# Designing a minibinder against a MarR family regulator

The target was a MarR family transcriptional regulator from a Gammaproteobacteria bacterium.

Target sequence: MVVSVNNNKACKTVSNHKSNMKKEHQALQLHDFLPYKINMLSKKISHSLSLIYTTEFGITIPEFRILVWLSSHPNIYAKDLCRFTLMDKTQVSRVIHSLEKRSLLQRQADTNDQRSYQLFLTAKGETLIQEIIPKAIEWEEHLLTSLSPRQYMNLQNALEKLEAQLQALESRS

Starting binder: PFSLAGLLRMVDELSEEEILEEMEEKRRAYIAKHLADDGDDDEEDVRAAWERRADKVLEIIRQMRRSRQ

Structure prediction before any mutation:
Amino acid sequence: MVVSVNNNKACKTVSNHKSNMKKEHQALQLHDFLPYKINMLSKKISHSLSLIYTTEFGITIPEFRILVWLSSHPNIYAKDLCRFTLMDKTQVSRVIHSLEKRSLLQRQADTNDQRSYQLFLTAKGETLIQEIIPKAIEWEEHLLTSLSPRQYMNLQNALEKLEAQLQALESRS
Amino acid sequence: PFSLAGLLRMVDELSEEEILEEMEEKRRAYIAKHLADDGDDDEEDVRAAWERRADKVLEIIRQMRRSRQ
Repeated sequence: MVVSVNNNKACKTVSNHKSNMKKEHQALQLHDFLPYKINMLSKKISHSLSLIYTTEFGITIPEFRILVWLSSHPNIYAKDLCRFTLMDKTQVSRVIHSLEKRSLLQRQADTNDQRSYQLFLTAKGETLIQEIIPKAIEWEEHLLTSLSPRQYMNLQNALEKLEAQLQALESRS
Repeated sequence: PFSLAGLLRMVDELSEEEILEEMEEKRRAYIAKHLADDGDDDEEDVRAAWERRADKVLEIIRQMRRSRQ
């Protein structure tokens, strides 16, 4: 067992590192695959940003997304939220219910179509969002300090071109 | 250039005219800094980056001022 202790130290130092790197390289093509990279970055951004509001305000990431949309687009229909946020209807419905229960938003039936509901922030919801948004802007400013203006503009242009190409691909289908 | 304290000042304390003056001062400082600090950036990229970021922030400030009135 003395040899076992020495083997444990050697195995811990050398073989663990090599094995992990080999497995990561063999699974690797995903980390160079653009959809995977963008999805992972998006999740890391959302998590990092959420730290400014989850603990202090008790708001989840999906709840914040809907609150921000309502802050910019009052009186929006629930069906439009699905389209704009790319959240499915069940998820949007659950988030709306949660925010209603907390009195952060309210719904109003459309006078011309009782099967459609418009959504808007309550006064409490407005106050909460007004506290979060300046912090979110500052957070974004700190993130962007890692990019030169040219890098920032190249990123924005590339994202816009990819969105346009996705629309073109959808039209050919 | 957009700190939390500065944003709250623009929302709570400044007039529309004062906000626009402060945004122009920030614009000039941003351009001067990035043309001096980074030889790879040309003036058009620096101006475009500022305009894109500042237009978003100004719109948000205006929305917040409306909500508080």

All structures, gains, losses and neutral effects described here were computed rather than measured.

## The binder's third helix and its neighbours

The first variant combined L8->F, V46->L and K56->Y. Binder L8, in helix 1, had rested on target P134, while in helix 3, V46 had touched target P149 and K56 had formed a salt bridge with target E140. Together the mutations seemed to diminish predicted affinity, and the starting design remained the running best. F8 and L46 still met their prolines, but Y56 hardly reached E140, and binder D41 and D45 lost their hold around target P149 and R150. Either the missing charge pair or that disturbance could have been responsible.

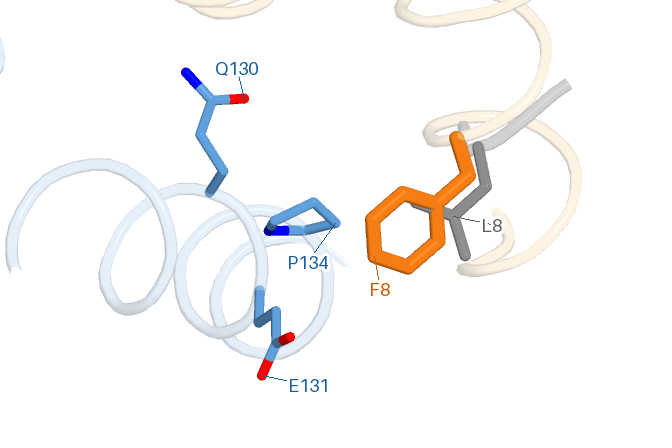
L8->F beside target Q130, E131 and P134, with the old side chain gray, the new one orange and target residues blue. Only one of the repeated predictions is pictured each time, with dashes for its possible hydrogen bonds; some don't hold up in repeat predictions, and the text doesn't count them.

The next variant carried S3->E, R52->L and Q63->M. Binder R52 had lain against target Y152 and Q156, with a hydrogen bond to Q156 and a salt bridge to E160. S3, in the opening loop, had only grazed target E138, and Q63 had grazed target S71 and S72. The result was predicted to bind about as tightly as the running best and was not kept. L52 retained the packing without the polar bonds, while E3 and M63 stayed peripheral. Those bonds were perhaps dispensable because water competes well for exposed polar groups.

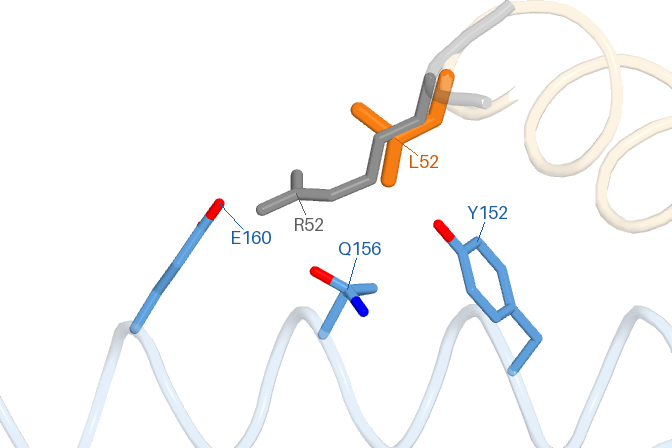
R52->L with target Y152, Q156 and E160.

A48->F enlarged a helix 3 alanine that had touched target M153. The predicted effect was weaker binding, and the mutation was dropped. F48 still met M153, but neighbouring binder A49 lost contact with target Y152, suggesting that the ring kept the helix from seating closely.

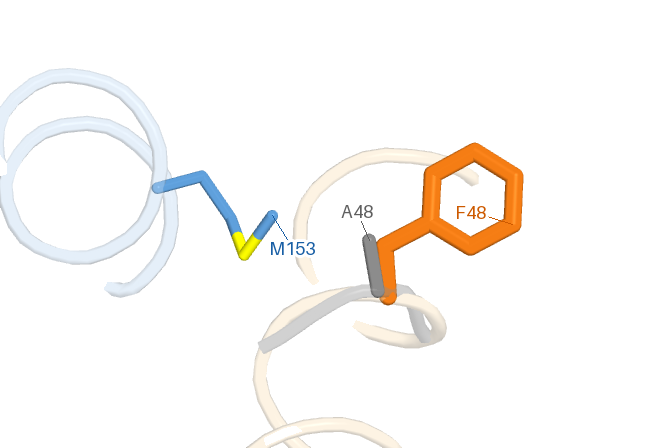
A48->F with target M153.

F2->Y, L8->I and A48->K changed binder residues that had leaned on target E141, P134 and M153, respectively. The mutations compromised computed affinity and were discarded. Each new side chain kept its partner, although binder S67 lost a hydrogen bond to target E126. Extra bulk at position 48 may again have hurt, but its effect was not isolated.

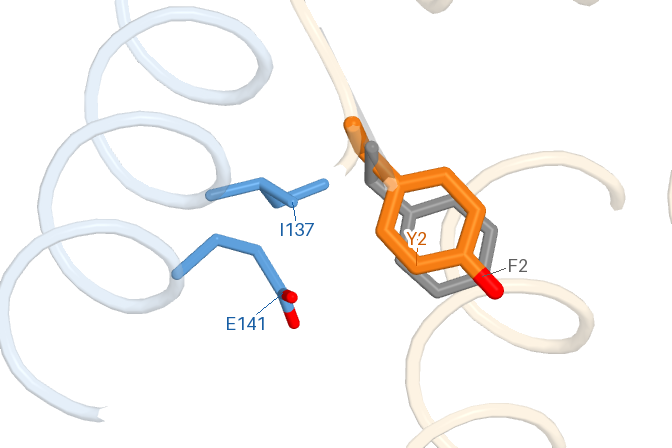
F2->Y with target I137 and E141.

D45->Y, A48->G and Q63->R all lay in helix 3, where D45 had touched target R150, A48 had touched target M153, and Q63 had skimmed target S71 and S72. They seemed to leave predicted affinity intact and were not adopted. Y45 reached both R150 and M153, while G48 nearly lost M153. R63 hydrogen-bonded to the S71 backbone and paired with target E126, and binder D41 gained a salt bridge to R150. Glycine's poorer packing and low helix propensity may have offset these additions.

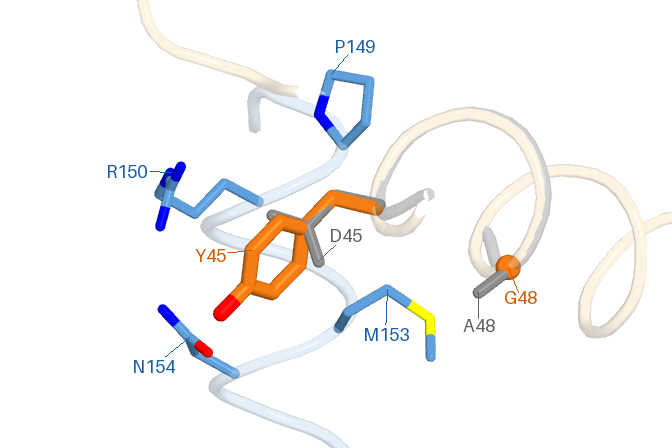
D45->Y and A48->G with target P149, R150, M153 and N154.

M64->F replaced a methionine late in helix 3 that had lain on target Q130 and P134. The resulting binder was modelled as about equal in affinity to the running best, which stayed unchanged. Binder F64 and I60 both gained contact with target I133, while S67 lost its bond to target E126. The added hydrophobic packing apparently brought no net benefit.

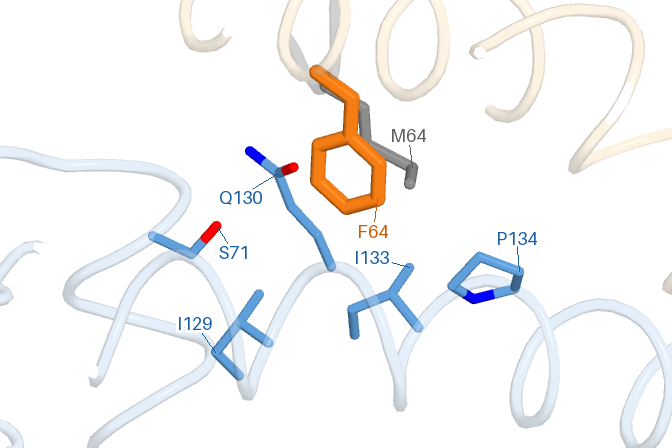
M64->F with target S71, I129, Q130, I133 and P134.

V46->A trimmed the helix 3 valine that had met target P149. Binding was expected to become neither stronger nor weaker, and valine was retained. Alanine still reached P149, and binder R52 picked up target M153, so a methyl group seemed sufficient here.

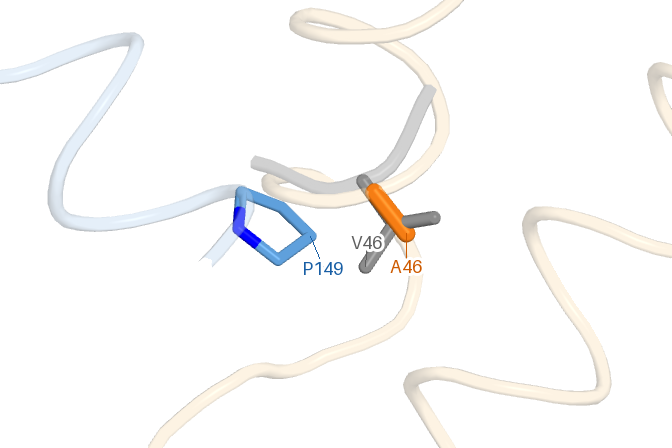
V46->A with target P149.

## The loops and the surroundings of target E141

One variant joined F2->H, D41->R and R68->M. In the binder's loops, F2 had rested on target E141, and D41 had touched target P149 and hydrogen-bonded to the R150 backbone. R68, at the end of helix 3, had touched and hydrogen-bonded to target Q130. The mutations severely compromised predicted affinity and were rejected. The variant could not be placed reliably on the target, so its contacts were unknown. An arginine side chain cannot accept a backbone hydrogen bond as aspartate does, which offered one possible cause among several.

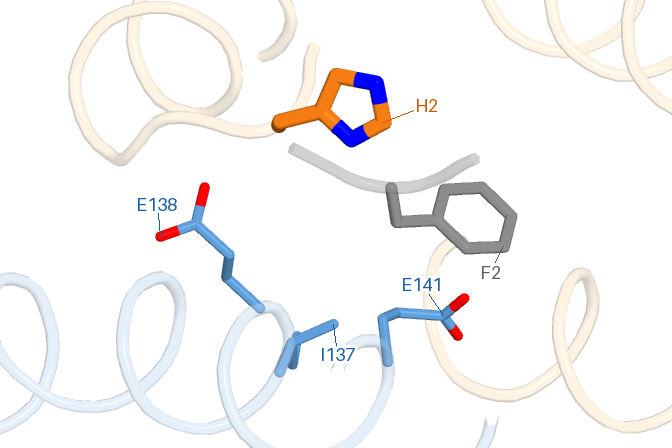
F2->H, overlaid on the earlier design's pose, with target I137, E138 and E141.

D38->E lengthened a binder loop residue that had no lasting contact with the target. It seemed to leave computed affinity intact and was not carried forward. E38 found no regular partner either, which probably explained the indifference.

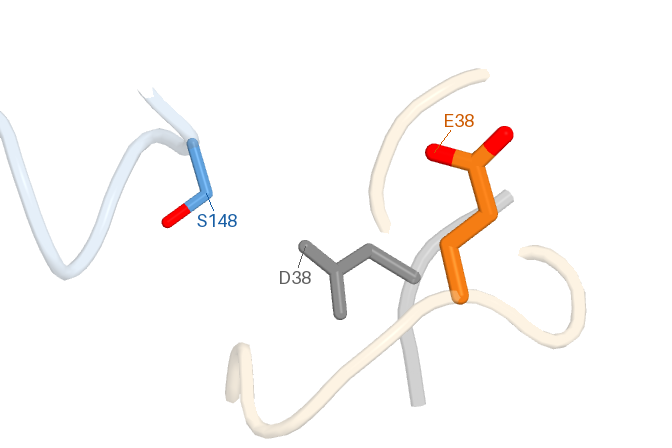
D38->E with target S148.

L8->F, R53->T and R68->V were evaluated together. Binder R53, in helix 3, had formed a salt bridge with target E141 and lain against L144 and Y152, while binder L8 had touched target P134 and R68 had bonded to target Q130. The result was predicted to be a far looser binder than the running best and was discarded. No dependable bound arrangement emerged. Threonine lacks arginine's reach and charge, making position 53 a plausible cause, but the other two positions had also been mutated in earlier losing variants.

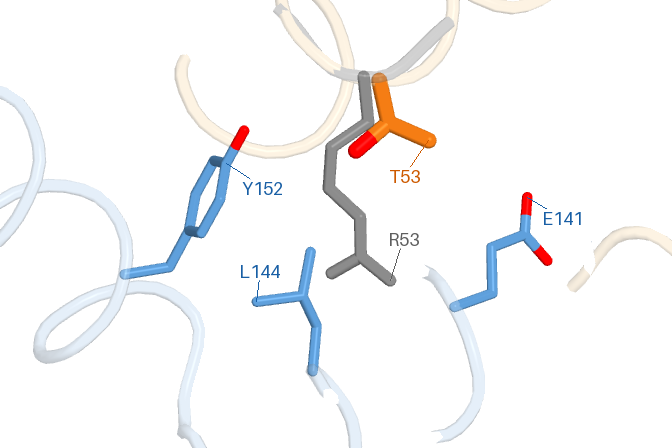
R53->T with target E141, L144 and Y152.

## The binder's amino terminus and the patch around target P134

L4->H altered a helix 1 leucine that had touched target P134 and K135 and hydrogen-bonded through its backbone to target E138. The predicted effect was stronger binding, and this variant became the running best. H4 preserved those contacts and also settled against E138. A polar ring plausibly suited a site flanked by lysine and glutamate better than a purely hydrophobic side chain did.

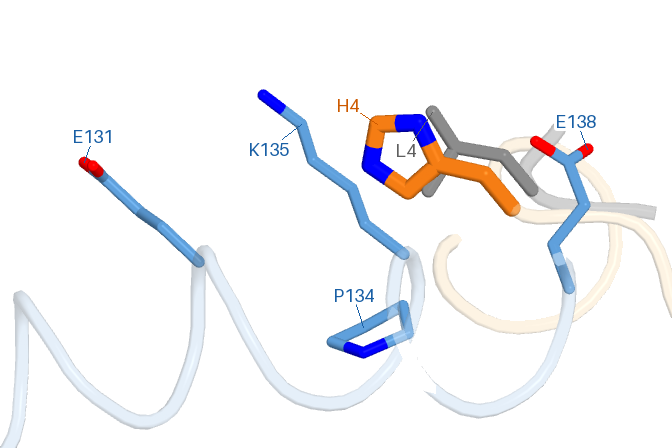
L4->H with target E131, P134, K135 and E138.

P1->M, M64->F and R65->K were then made on the H4 design. Binder P1, at the chain's tip, had touched target E141. In helix 3, M64 had met target Q130 and P134, with a backbone hydrogen bond to Q130, and R65 had lacked a steady partner. The mutations boosted modelled affinity, and all three entered the running best.

M1 kept the contact with E141 and added a backbone hydrogen bond to it. Binder F64 and I60 again reached target I133, S67 let go of target E126, and K65 stayed free. Since M64->F alone had been neutral in the starting design, the new terminal bond was an attractive explanation, though the mutations could have acted jointly.

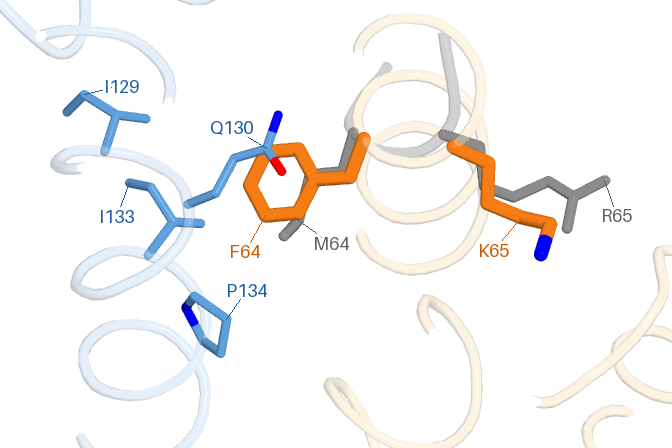
M64->F and R65->K with target I129, Q130, I133 and P134.

H4->L restored leucine where the binder's histidine had contacted target P134, K135 and E138. It seemed to diminish predicted affinity, so H4 stayed. Leucine kept the backbone bond to E138 but lost the packing against it, and binder Q63 lost a hydrogen bond to target S71. Histidine had now been preferred in two backgrounds, supporting the idea that its fit against E138 mattered.

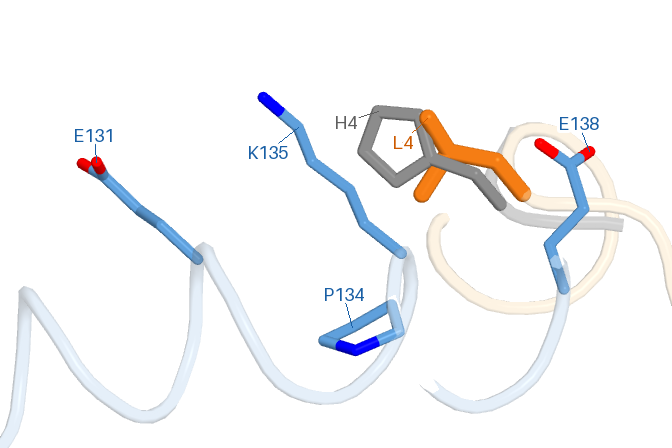
H4->L with target E131, P134, K135 and E138.

## The binder's second helix and the ends of the third

K33->R exchanged basic residues at a helix 2 position with no persistent target contact. The resulting binder was computed to be about as tight as the running best and was not kept. R33 likewise engaged nothing consistently, so the interface was probably unaffected.

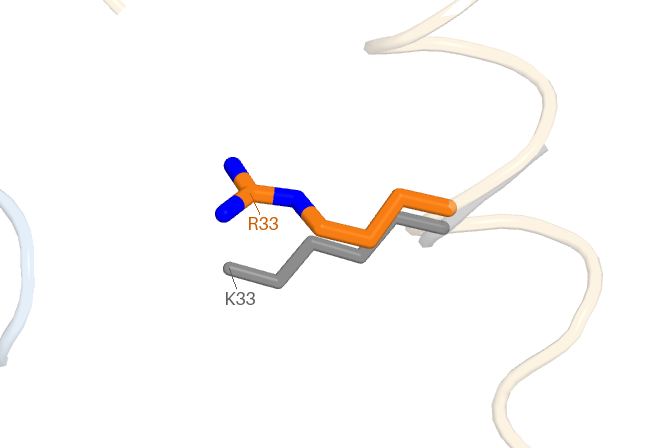
K33->R, with no target residue near enough to be drawn.

H34->N, D45->G and F64->Y came together. Binder H34, in helix 2, had touched target P149, while D45 had met target R150 and F64 had covered target Q130, I133 and P134. The predicted effect was much weaker binding, and the running best stood. N34 kept P149, whereas G45 lost R150 and only brushed target M153. Y64 retained its packing and added a hydrogen bond to the backbone of target I129, and binder R52 gained M153. Glycine may have loosened helix 3, or burying the tyrosine hydroxyl may have been costly, but the contacts alone did not explain so large a loss.

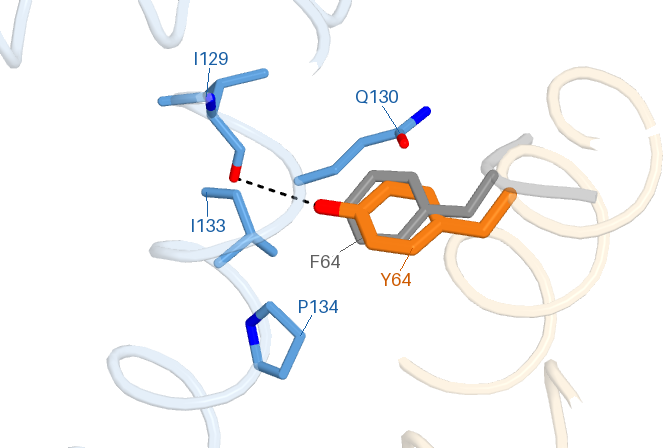
F64->Y with target I129, Q130, I133 and P134.

## The interface as a whole

The overall best design carried P1->M, L4->H, M64->F and R65->K. It was predicted to bind far better than the starting design, with a confidently modelled interface.

Its sequence: MFSHAGLLRMVDELSEEEILEEMEEKRRAYIAKHLADDGDDDEEDVRAAWERRADKVLEIIRQFKRSRQ

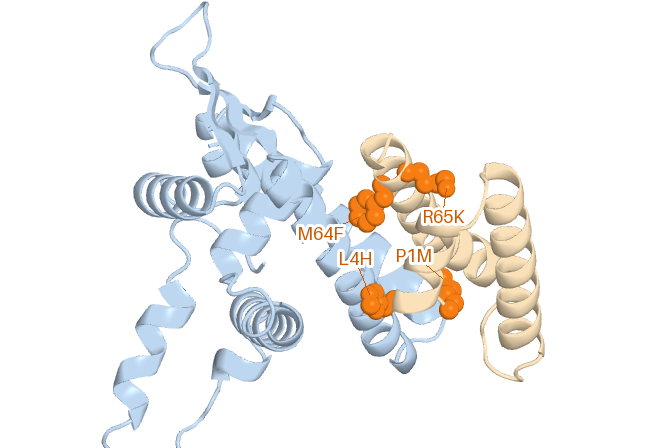
The whole final complex, with the target pale blue, the binder pale orange and side chains that differ from the start as orange spheres.

Around target I133, P134 and I137, the predictions favored a design with hydrophobic binder residues L7, L8, I60 and F64, although methionine served about equally at 64 in a direct comparison. The clearest single preference was histidine over leucine at binder position 4, against target K135 and E138. Target E140 and E141 were met by the positive charges of binder K56 and R53, with M1 and F2 also on E141.

Around target P149, Y152 and M153, the predictions favored a close approach through binder A48 and A49, supported by Y30, H34 and the hydrogen bond acceptor D41. Position 46 tolerated alanine, and conservative swaps at 33 and 38 offered nothing. The predictions argued against bulk at 48. Less certainly, because the evidence came from combined mutations, they also argued against replacing binder F2, L8, D41, R53, K56 or R68, and against combining N34, G45 and Y64.